Designing a nanobody against tRNA pseudouridine synthase A

The target, tRNA pseudouridine synthase A from Eubacteriales (possibly one domain of it): MYSYKCITTYNGTKYNGWQKQGNTPNTLQGKLEDTISRMLNENVEITGSGRTDAGVHALNQVFNFKCSKQLEDNFADELNGYLPKDIRIISCESCSDRFHARLNATEKVYQYRIDTSAYGNPFMRDTAHHVPETLDIEAMKKGASYFIGTHDFKSFCSNKKMKKSSVRTVYDISFDYSEANSLLSITFRGNGFLYNMVRIMVGTLIEIGLHKRDTESITAALEGKDRALAGHTAPPNGLFLADVLYKE

The starting nanobody: QVQLQESGGGLVQAGGSLRLSCTASGRTIRGYSMGWFRQAPGKDREFVAAISAYDDNTDNAGSVKGRFTISRDNAKNTVYLQMNSLKPEDTAVYYCAARRGGISPKESEYDYWGQGTQVTVSS

In silico complex, binder last:
């Protein structure tokens, strides 16, 4: 068996998320597995670094798979020839048989994009969340600082069935505002994120930016360990899986 | 710790072109958004251009839009600034900078800086 590590980028708008499901063929994992399996004439299962929900995008999603054939150097180009145009393979390279896209990841980076224009930019409607109200970005930065470090993020997780630890480490949250494009980008770096965690963090920050919630409410939410203490879940169309990092 | 070294500066006539390079050592620039800033004599350092760590998105200061292009080559651990249609107002020391996170025009948000390279545009 030969092992491969691939990087893919996709616009998630028309897909029911990454994770293959029995009730829909329209997932990123499903499209990739089907296309690769047909090209290689064998059953191929892929392992992603993490799930992206319905409507969530990726700039650099990582997956790995094993197959019985040694792939040609142009495999990524050939795979792109069969994939829908909203899914592209950036690279596909040999990797260790022990490589696991999810378990070996040391850092994940998400970016959330907010269209701050008054009217809404129709060229960003699928890839940015439109918030026409004026956001107090400095208040949002102050609130975001309370997320930094190691905390129990149970209040910022949608999945109550989760039995595993809800403790995560957030390394950095950075804000980039383009006045020219009326676009606010918030970049989250961490060791891993819980289900809907980034979207709930963004929803909470938006509420702070709109002065509907105090910055200190983030501390109260972290301490209280109750989803009801956090803000709303921001829409998926603004969220990008921006990068996944591994040890060399 | 990322160590940055600019090169490619020099003297050029107005209307000319230069290409600046910024080579990193110590760590790869993968995972870093990269920026170019410049400082003219007696003036504050100002934003020129930036490129995303995560895709090909770029941003340029209005004064250089259409004339300067930032690019990166992660395999060579290098960031470039192609400067076309140079004007005497472009005369400055040009600095390369790196940050974790997205693009930013704010110099205070960059963690690593080069020593700079002089660009002089004669009339």
């Amino acid at each position: 068996m030969y092992s491969y590590k691939c990087i893919t980028t996709y616009n998630g708008t028309k897909y029911n998320g990454w994770q293959k499901q029995g009730n829909t063929p329209n997932t990123l994992q499903g499209k990739l597995e089907d296309t690769i399996s047909r090209m290689l004439n064998e059953n191929v299962e892929i392992t992603g670094s993490g799930r992206t929900d319905a409507g969530v995008h990726a700039l650099n999603q990582v997956f790995n798979f094993k197959c019985s054939k040694q792939l040609e150097d142009n495999f990524a180009d050939e795979l792109n020839g069969y994939l829908p145009k909203d899914i592209r393979i950036i690279s596909c390279e040999s990797c260790s048989d022990r490589f696991h896209a999810r378990l070996n990841a040391t850092e994940k980076v998400y970016q959330y994009r907010i269209d701050t224009s008054a009217y809404g930019n129709p060229f960003m409607r699928d890839t940015a969340h439109h918030v026409p109200e004026t956001l107090d970005i400095e208040a949002m930065k102050k609130g975001a600082s309370y997320f930094i470090g190691t905390h129990d993020f149970k209040s910022f997780c949608s999945n109550k069935k989760m039995k595993k630890s809800s403790v995560r480490t957030v390394y950095d949250i950075s804000f980039d505002y383009s006045e020219a494009n009326s676009l606010l980008s918030i970049t989250f770096r961490g060791n891993g994120f819980l289900y809907n965690m980034v979207r709930i963090m963004v929803g909470t920050l938006i509420e702070i930016g709109l002065h509907k919630r105090d910055t200190e409410s983030i501390t109260a939410a972290l301490e209280g360990k109750d989803r009801a203490l956090a803000g709303h879940t921001a829409p998926p169309n603004g969220l990008f899986l921006a990068d996944v990092l591994y040890k060399e | 710790q990322v160590q940055l070294q600019e090169s490619g500066g020099g003297l050029v006539q107005a209307g000319g072109s230069l290409r600046l390079s910024c080579t990193a050592s110590g760590r790869t620039i993968r995972g870093y958004s990269m920026g170019w800033f410049r400082q003219a004599p007696g003036k504050d350092r100002e934003f020129v251009a930036a490129i995303s760590a995560y895709d090909d998105n770029t941003d340029n200061a209005g004064s250089v839009k259409g004339r300067f292009t930032i690019s990166r080559d992660n395999a060579k651990n290098t960031v470039y600034l192609q400067m076309n249609s140079l004007k005497p107002e472009d005369t400055a020391v040009y600095y390369c900078a790196a940050r974790r996170g997205g693009i930013s025009p704010k110099e205070s948000e960059y963690d690593y800086w080069g020593q700079g390279t002089q660009v002089t545009v004669s009339s």

Residues are numbered sequentially along each chain, without an antibody numbering scheme. Nothing here was measured; every structure and outcome was computed.

The site lay mostly on the target's β-strands. Binder R30 in CDR1 formed a salt bridge with target D243, while CDR2 and CDR3 reached target R113 and R189. Each design was compared with the best so far, called the reference. All mutations were in the binder, and the contact partners named for them belong to the target.

Design 1. The mutations were Y54->W and D55->W in CDR2 and G101->L in CDR3. Y54 had packed on V109, T187, A242 and D243 and hydrogen-bonded to N60 through a backbone contact. D55 had paired with R113, and G101 had grazed S174, T187 and R189. With these changes, the binder was predicted to bind far worse. No reliable pose emerged, perhaps because the added bulk did not fit.

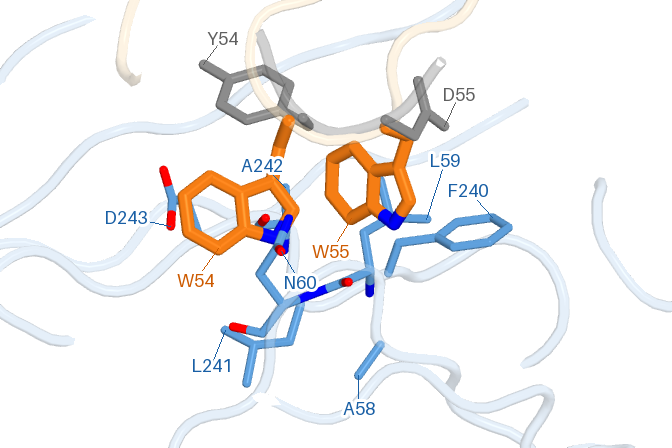
Y54->W and D55->W near target N60, A242 and D243, with old side chains gray, new ones orange and target residues blue. In every panel, a dashed line is a polar contact in that particular model; the text counts only contacts that most of the models share.

Design 2. D55->T alone replaced the salt-bridge partner of R113. The predicted affinity came out far ahead, making this the reference. T55 only brushed Q111, D176 and S185, but the pose shifted: binder R27 paired with E248, R30 packed on N60 and S52 hydrogen-bonded to D176, while Y54 lost its bond to N60. Removing a negative charge near acidic D176 may have allowed a better fit.

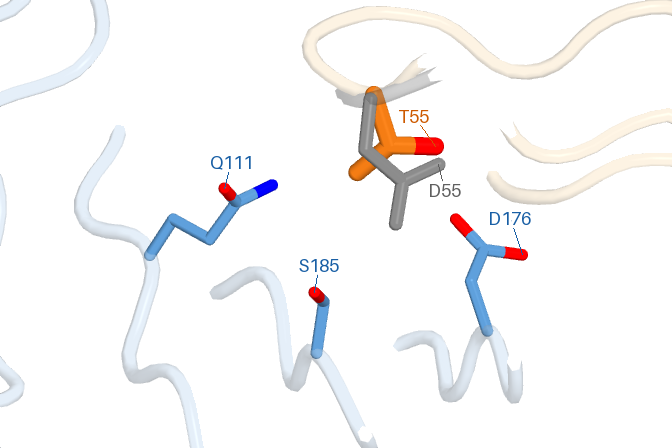
D55->T with target Q111, D176 and S185.

Design 3. T55->G removed the side chain brushing Q111, D176 and S185, and R99->H changed a CDR3 residue with no steady contact. The pair was likely a large setback, with no dependable pose. Glycine may have loosened CDR2, or R99 may have supported CDR3.

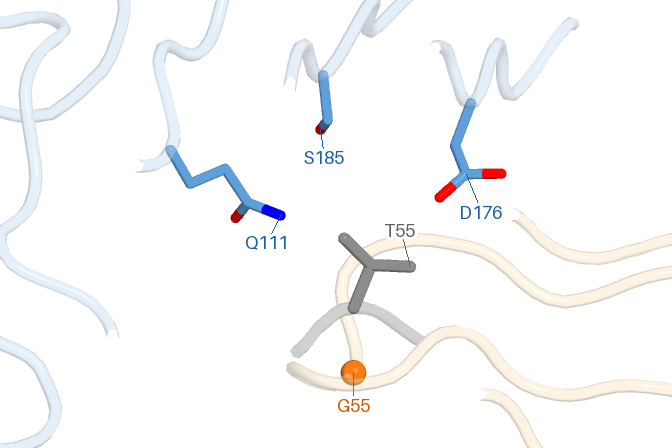
T55->G with target Q111, D176 and S185.

Design 4. T55->V and N57->F in CDR2 came with E107->P in CDR3. T55 had made light contacts, N57 had hydrogen-bonded to the Y177 backbone, and binder E107 had no steady partner. The predicted effect on binding was positive, and all three were carried forward. V55 packed on R113, and F57 spread across D176, Y177, S178, L183 and S185, while P107 stayed clear. Binder I103 gained a backbone hydrogen bond with D176 as S52 lost its bond there. Broader nonpolar packing plausibly helped, though no mutation could be credited alone.

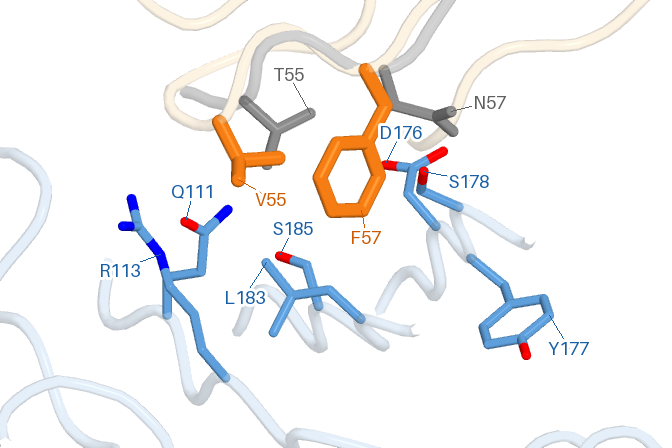
N57->F and T55->V with target R113, D176, Y177, S178, L183 and S185.

Design 5. R30->N, S52->N and F57->M altered residues that had, respectively, engaged N60 and D243, grazed D176, and covered the patch around L183. So changed, the binder was expected to bind worse. M57 kept the same partners and N52 hydrogen-bonded to D176, but N30 lost its hold, and binder R100 lost its salt bridge with target E107. The missing charge pairs may have outweighed the gains.

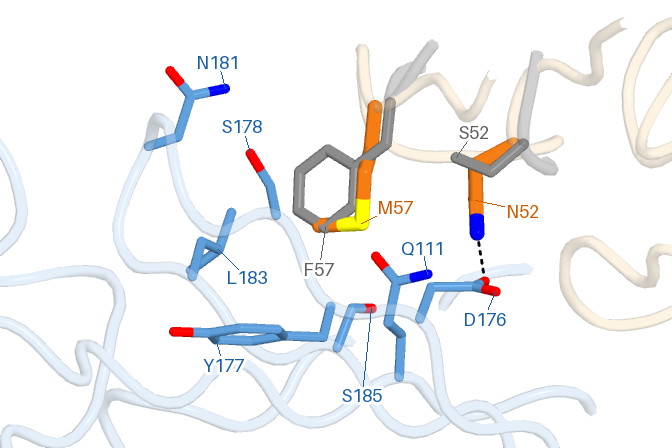
F57->M and S52->N with target D176, Y177, S178 and L183.

Design 6. R100->D and I103->Y both lay in CDR3. R100 had paired with target E107 and packed on R189 despite their like charges; I103 had its backbone bond with D176. The computed affinity fell far behind, and no pose was trustworthy. Aspartate may have repelled target E107, or tyrosine may have crowded D176.

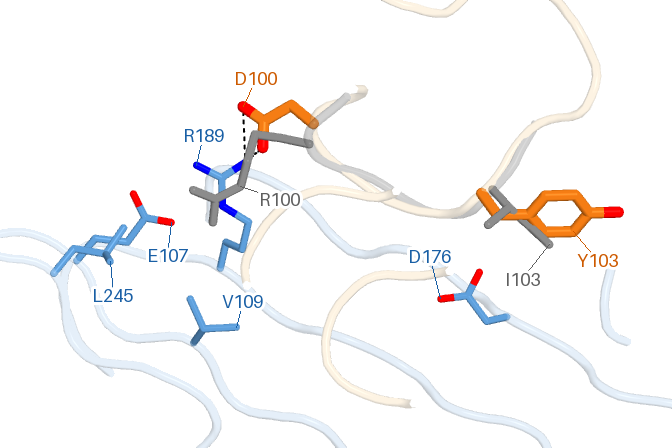
R100->D and I103->Y with target E107, D176 and R189.

Design 7. V55->S and F57->N replaced the residues packed on R113 and the L183 patch, while P105->A changed a CDR3 residue with no steady contact. The set was likely a wash, and the reference stood. S55 brushed Q111, R113 and S185, N57 packed only on S178, and A105 made no lasting contact. The contacts did not explain why so much packing could go at no predicted cost.

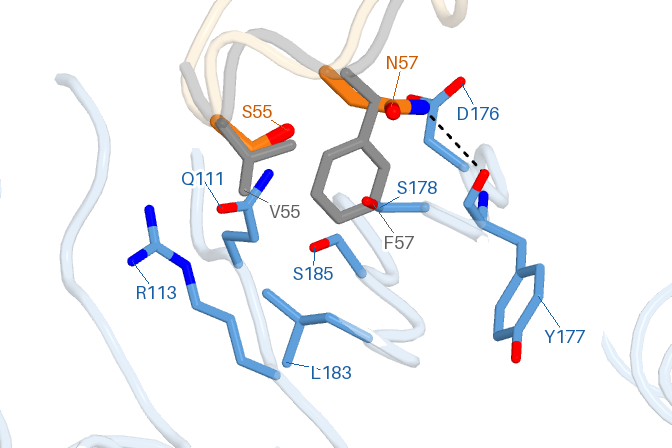
F57->N and V55->S with target Q111, R113, S178 and L183.

Design 8. The mutations were R27->L in CDR1, F57->Y and R100->F. R27 had grazed L245 and Y246, F57 had covered its patch, and R100 had engaged target E107 and R189. The predicted effect was strongly negative, with no reliable pose. Removing two positive charges or adding a hydroxyl at 57 might have contributed, but the causes could not be separated.

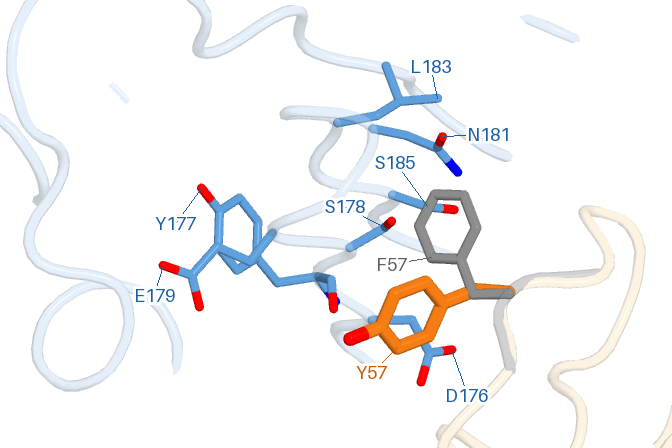
F57->Y with target D176, Y177, S178, L183 and S185.

Design 9. V55->D and F57->N restored the starting residues at two packing positions, and S108->E changed a CDR3 residue with no steady partner. This binder was modelled to bind far worse. D55 regained the salt bridge with R113, but neither N57 nor E108 held a contact. Since N57 had been tolerated in design 7, the added negative charge was the likelier cause.

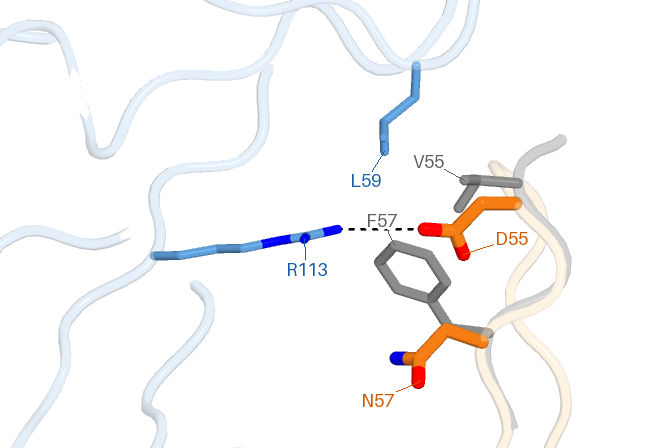
F57->N and V55->D with target L59 and R113.

Design 10. Y54->R replaced a ring that had packed on L59, V109, T187, A242 and D243 and hydrogen-bonded to D243. The predicted affinity came out far behind, with no credible pose. Although arginine can pair with aspartate, a flexible charged chain probably could not stand in for a ring on this partly nonpolar surface.

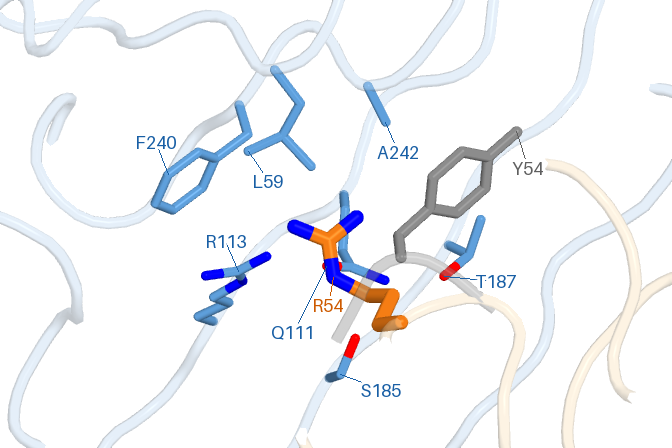
Y54->R with target L59, T187, F240 and A242.

Design 11. F57->D exchanged the ring on the L183 patch for a carboxylate. It was likely a setback. D57 packed only on S178, and binder Y54 lost contact with T187. Asparagine, of similar size, had been tolerated in design 7, so negative charge near D176 may have mattered more than lost packing.

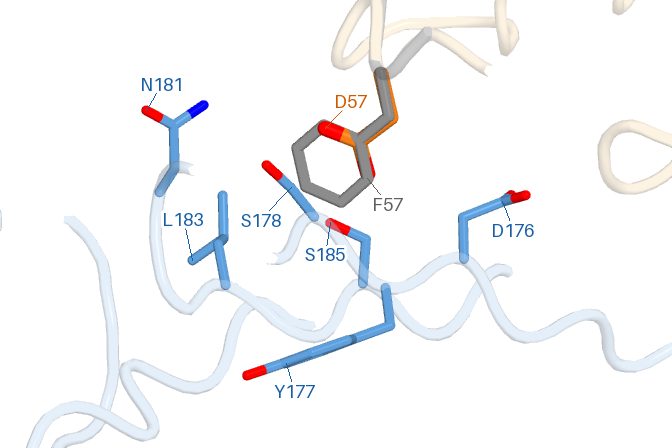
F57->D with target D176, S178 and L183.

Design 12. G102->V added a branched side chain where CDR3 had skimmed S174 and D176. The computed effect on binding was strongly negative, and no dependable pose remained. The loop probably lay too close to the strand for valine, or needed a backbone shape that glycine permits.

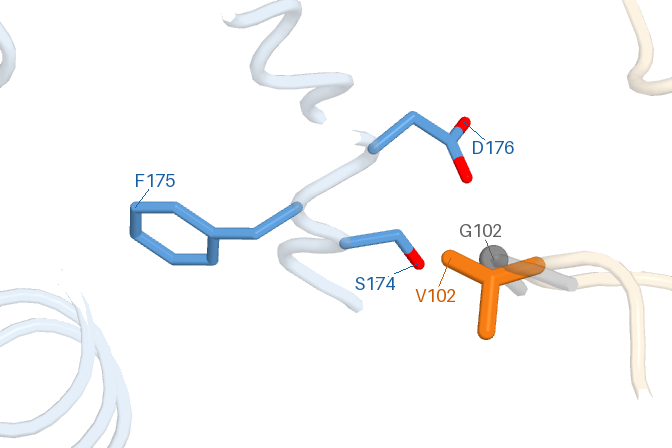
G102->V with target S174, F175 and D176.

Design 13. S52->A and I103->M changed two neighbours of D176: S52 had grazed it, and I103 had shared a backbone hydrogen bond with it. With both made, the binder was predicted to bind better, and it became the reference. Both new residues packed on D176, and M103 kept the bond. A small methyl group and a flexible unbranched chain may have fitted more closely around that aspartate.

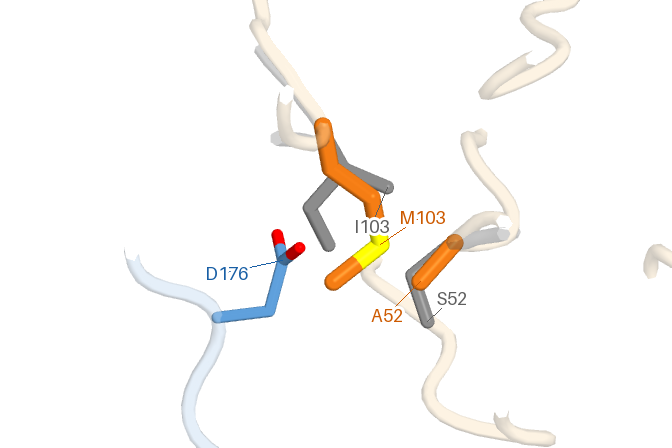
I103->M and S52->A with target D176.

Design 14. V55->I, R100->F and G101->P came together. V55 had packed on Q111 and R113, R100 had engaged target E107 and R189, and G101 had brushed D172 and S174. The predicted affinity came out ahead, and all three were kept. I55 packed on R113 and S185, and F100 lay on R189, giving up the salt bridge but ending the repulsion. P101 packed on T187 and R189 and made a backbone hydrogen bond with S174, and binder A53 gained one with Q111. Better packing and a stiffer CDR3 may have helped. F100 had also appeared in design 8, so its value probably depended on the accompanying residues.

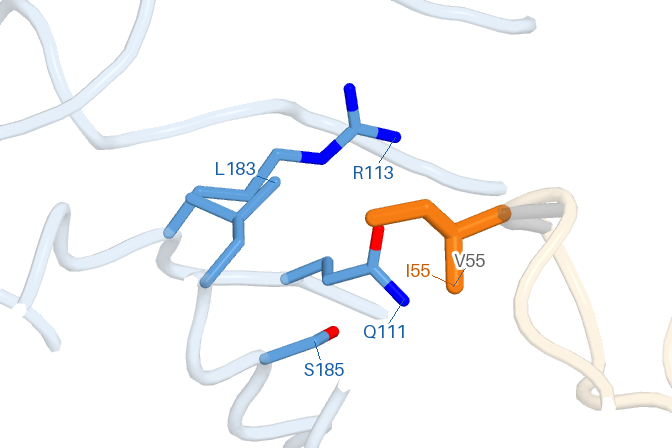
V55->I with target Q111, R113, L183 and S185.

Design 15. The mutations were A52->V, Y54->H and G102->L. A52 had packed on D176, G102 had skimmed S174 and D176, and Y54 had packed on V109, A242 and D243, with hydrogen bonds to R113 and D243. The set was likely a large setback, yielding no reliable pose. This agreed with designs 10 and 12, suggesting that positions 54 and 102 tolerated little change.

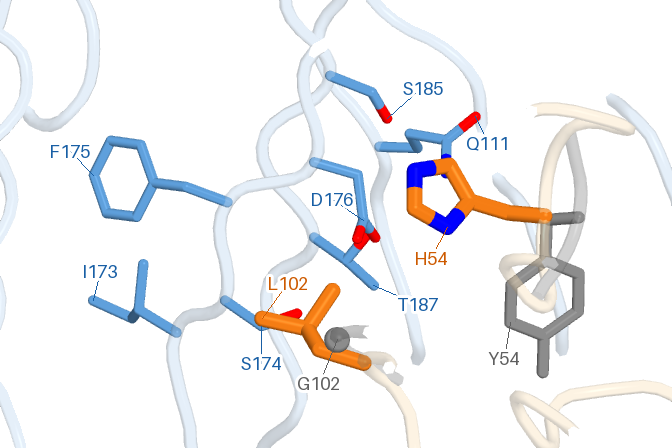
Y54->H and G102->L with target Q111, S174, D176 and T187.

Design 16. I55->E replaced the residue packed on R113 and S185. The predicted effect was negative. E55 formed a salt bridge with R113 and hydrogen bonds with Q111 and S185, but binder A52 lost its packing, and A53 and Y54 lost their backbone bonds. Accommodating the carboxylate apparently displaced the rest of CDR2.

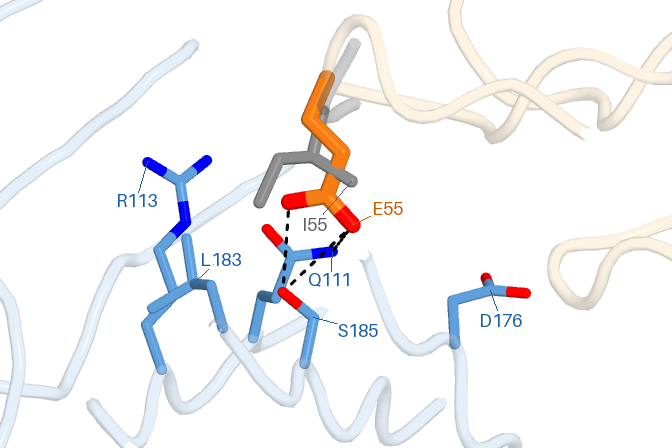
I55->E with target Q111, R113, D176 and S185.

The best overall was design 14, which had a confidently modelled interface and was predicted to bind far better than the start. It carried S52->A, D55->I, N57->F, R100->F, G101->P, I103->M and E107->P.

Its sequence: QVQLQESGGGLVQAGGSLRLSCTASGRTIRGYSMGWFRQAPGKDREFVAAIAAYIDFTDNAGSVKGRFTISRDNAKNTVYLQMNSLKPEDTAVYYCAARFPGMSPKPSEYDYWGQGTQVTVSS

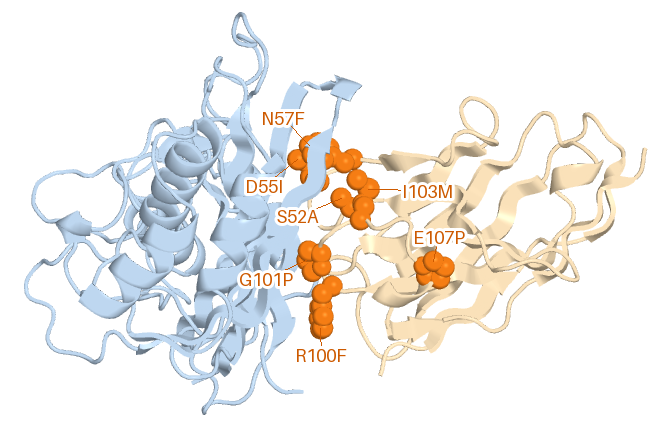
The final complex, with the target pale blue, the binder pale orange and side chains that differ from the start as orange spheres.

The predictions favored close packing and backbone hydrogen bonds across the target's strands. In CDR2, they favored tyrosine at 54 against V109, A242 and D243, an uncharged branched residue at 55 beside R113, and phenylalanine at 57 over L183, although asparagine was tolerated there in one combination. In CDR3, they favored glycine at 102 and, as a group with I55, F100 and P101 against R189. Binder A52 and M103 together suited target D176, and R30 remained paired with target D243. They disfavored replacing Y54, enlarging G102, and placing acidic residues at 55 or 57, even when an acid at 55 formed a salt bridge with R113.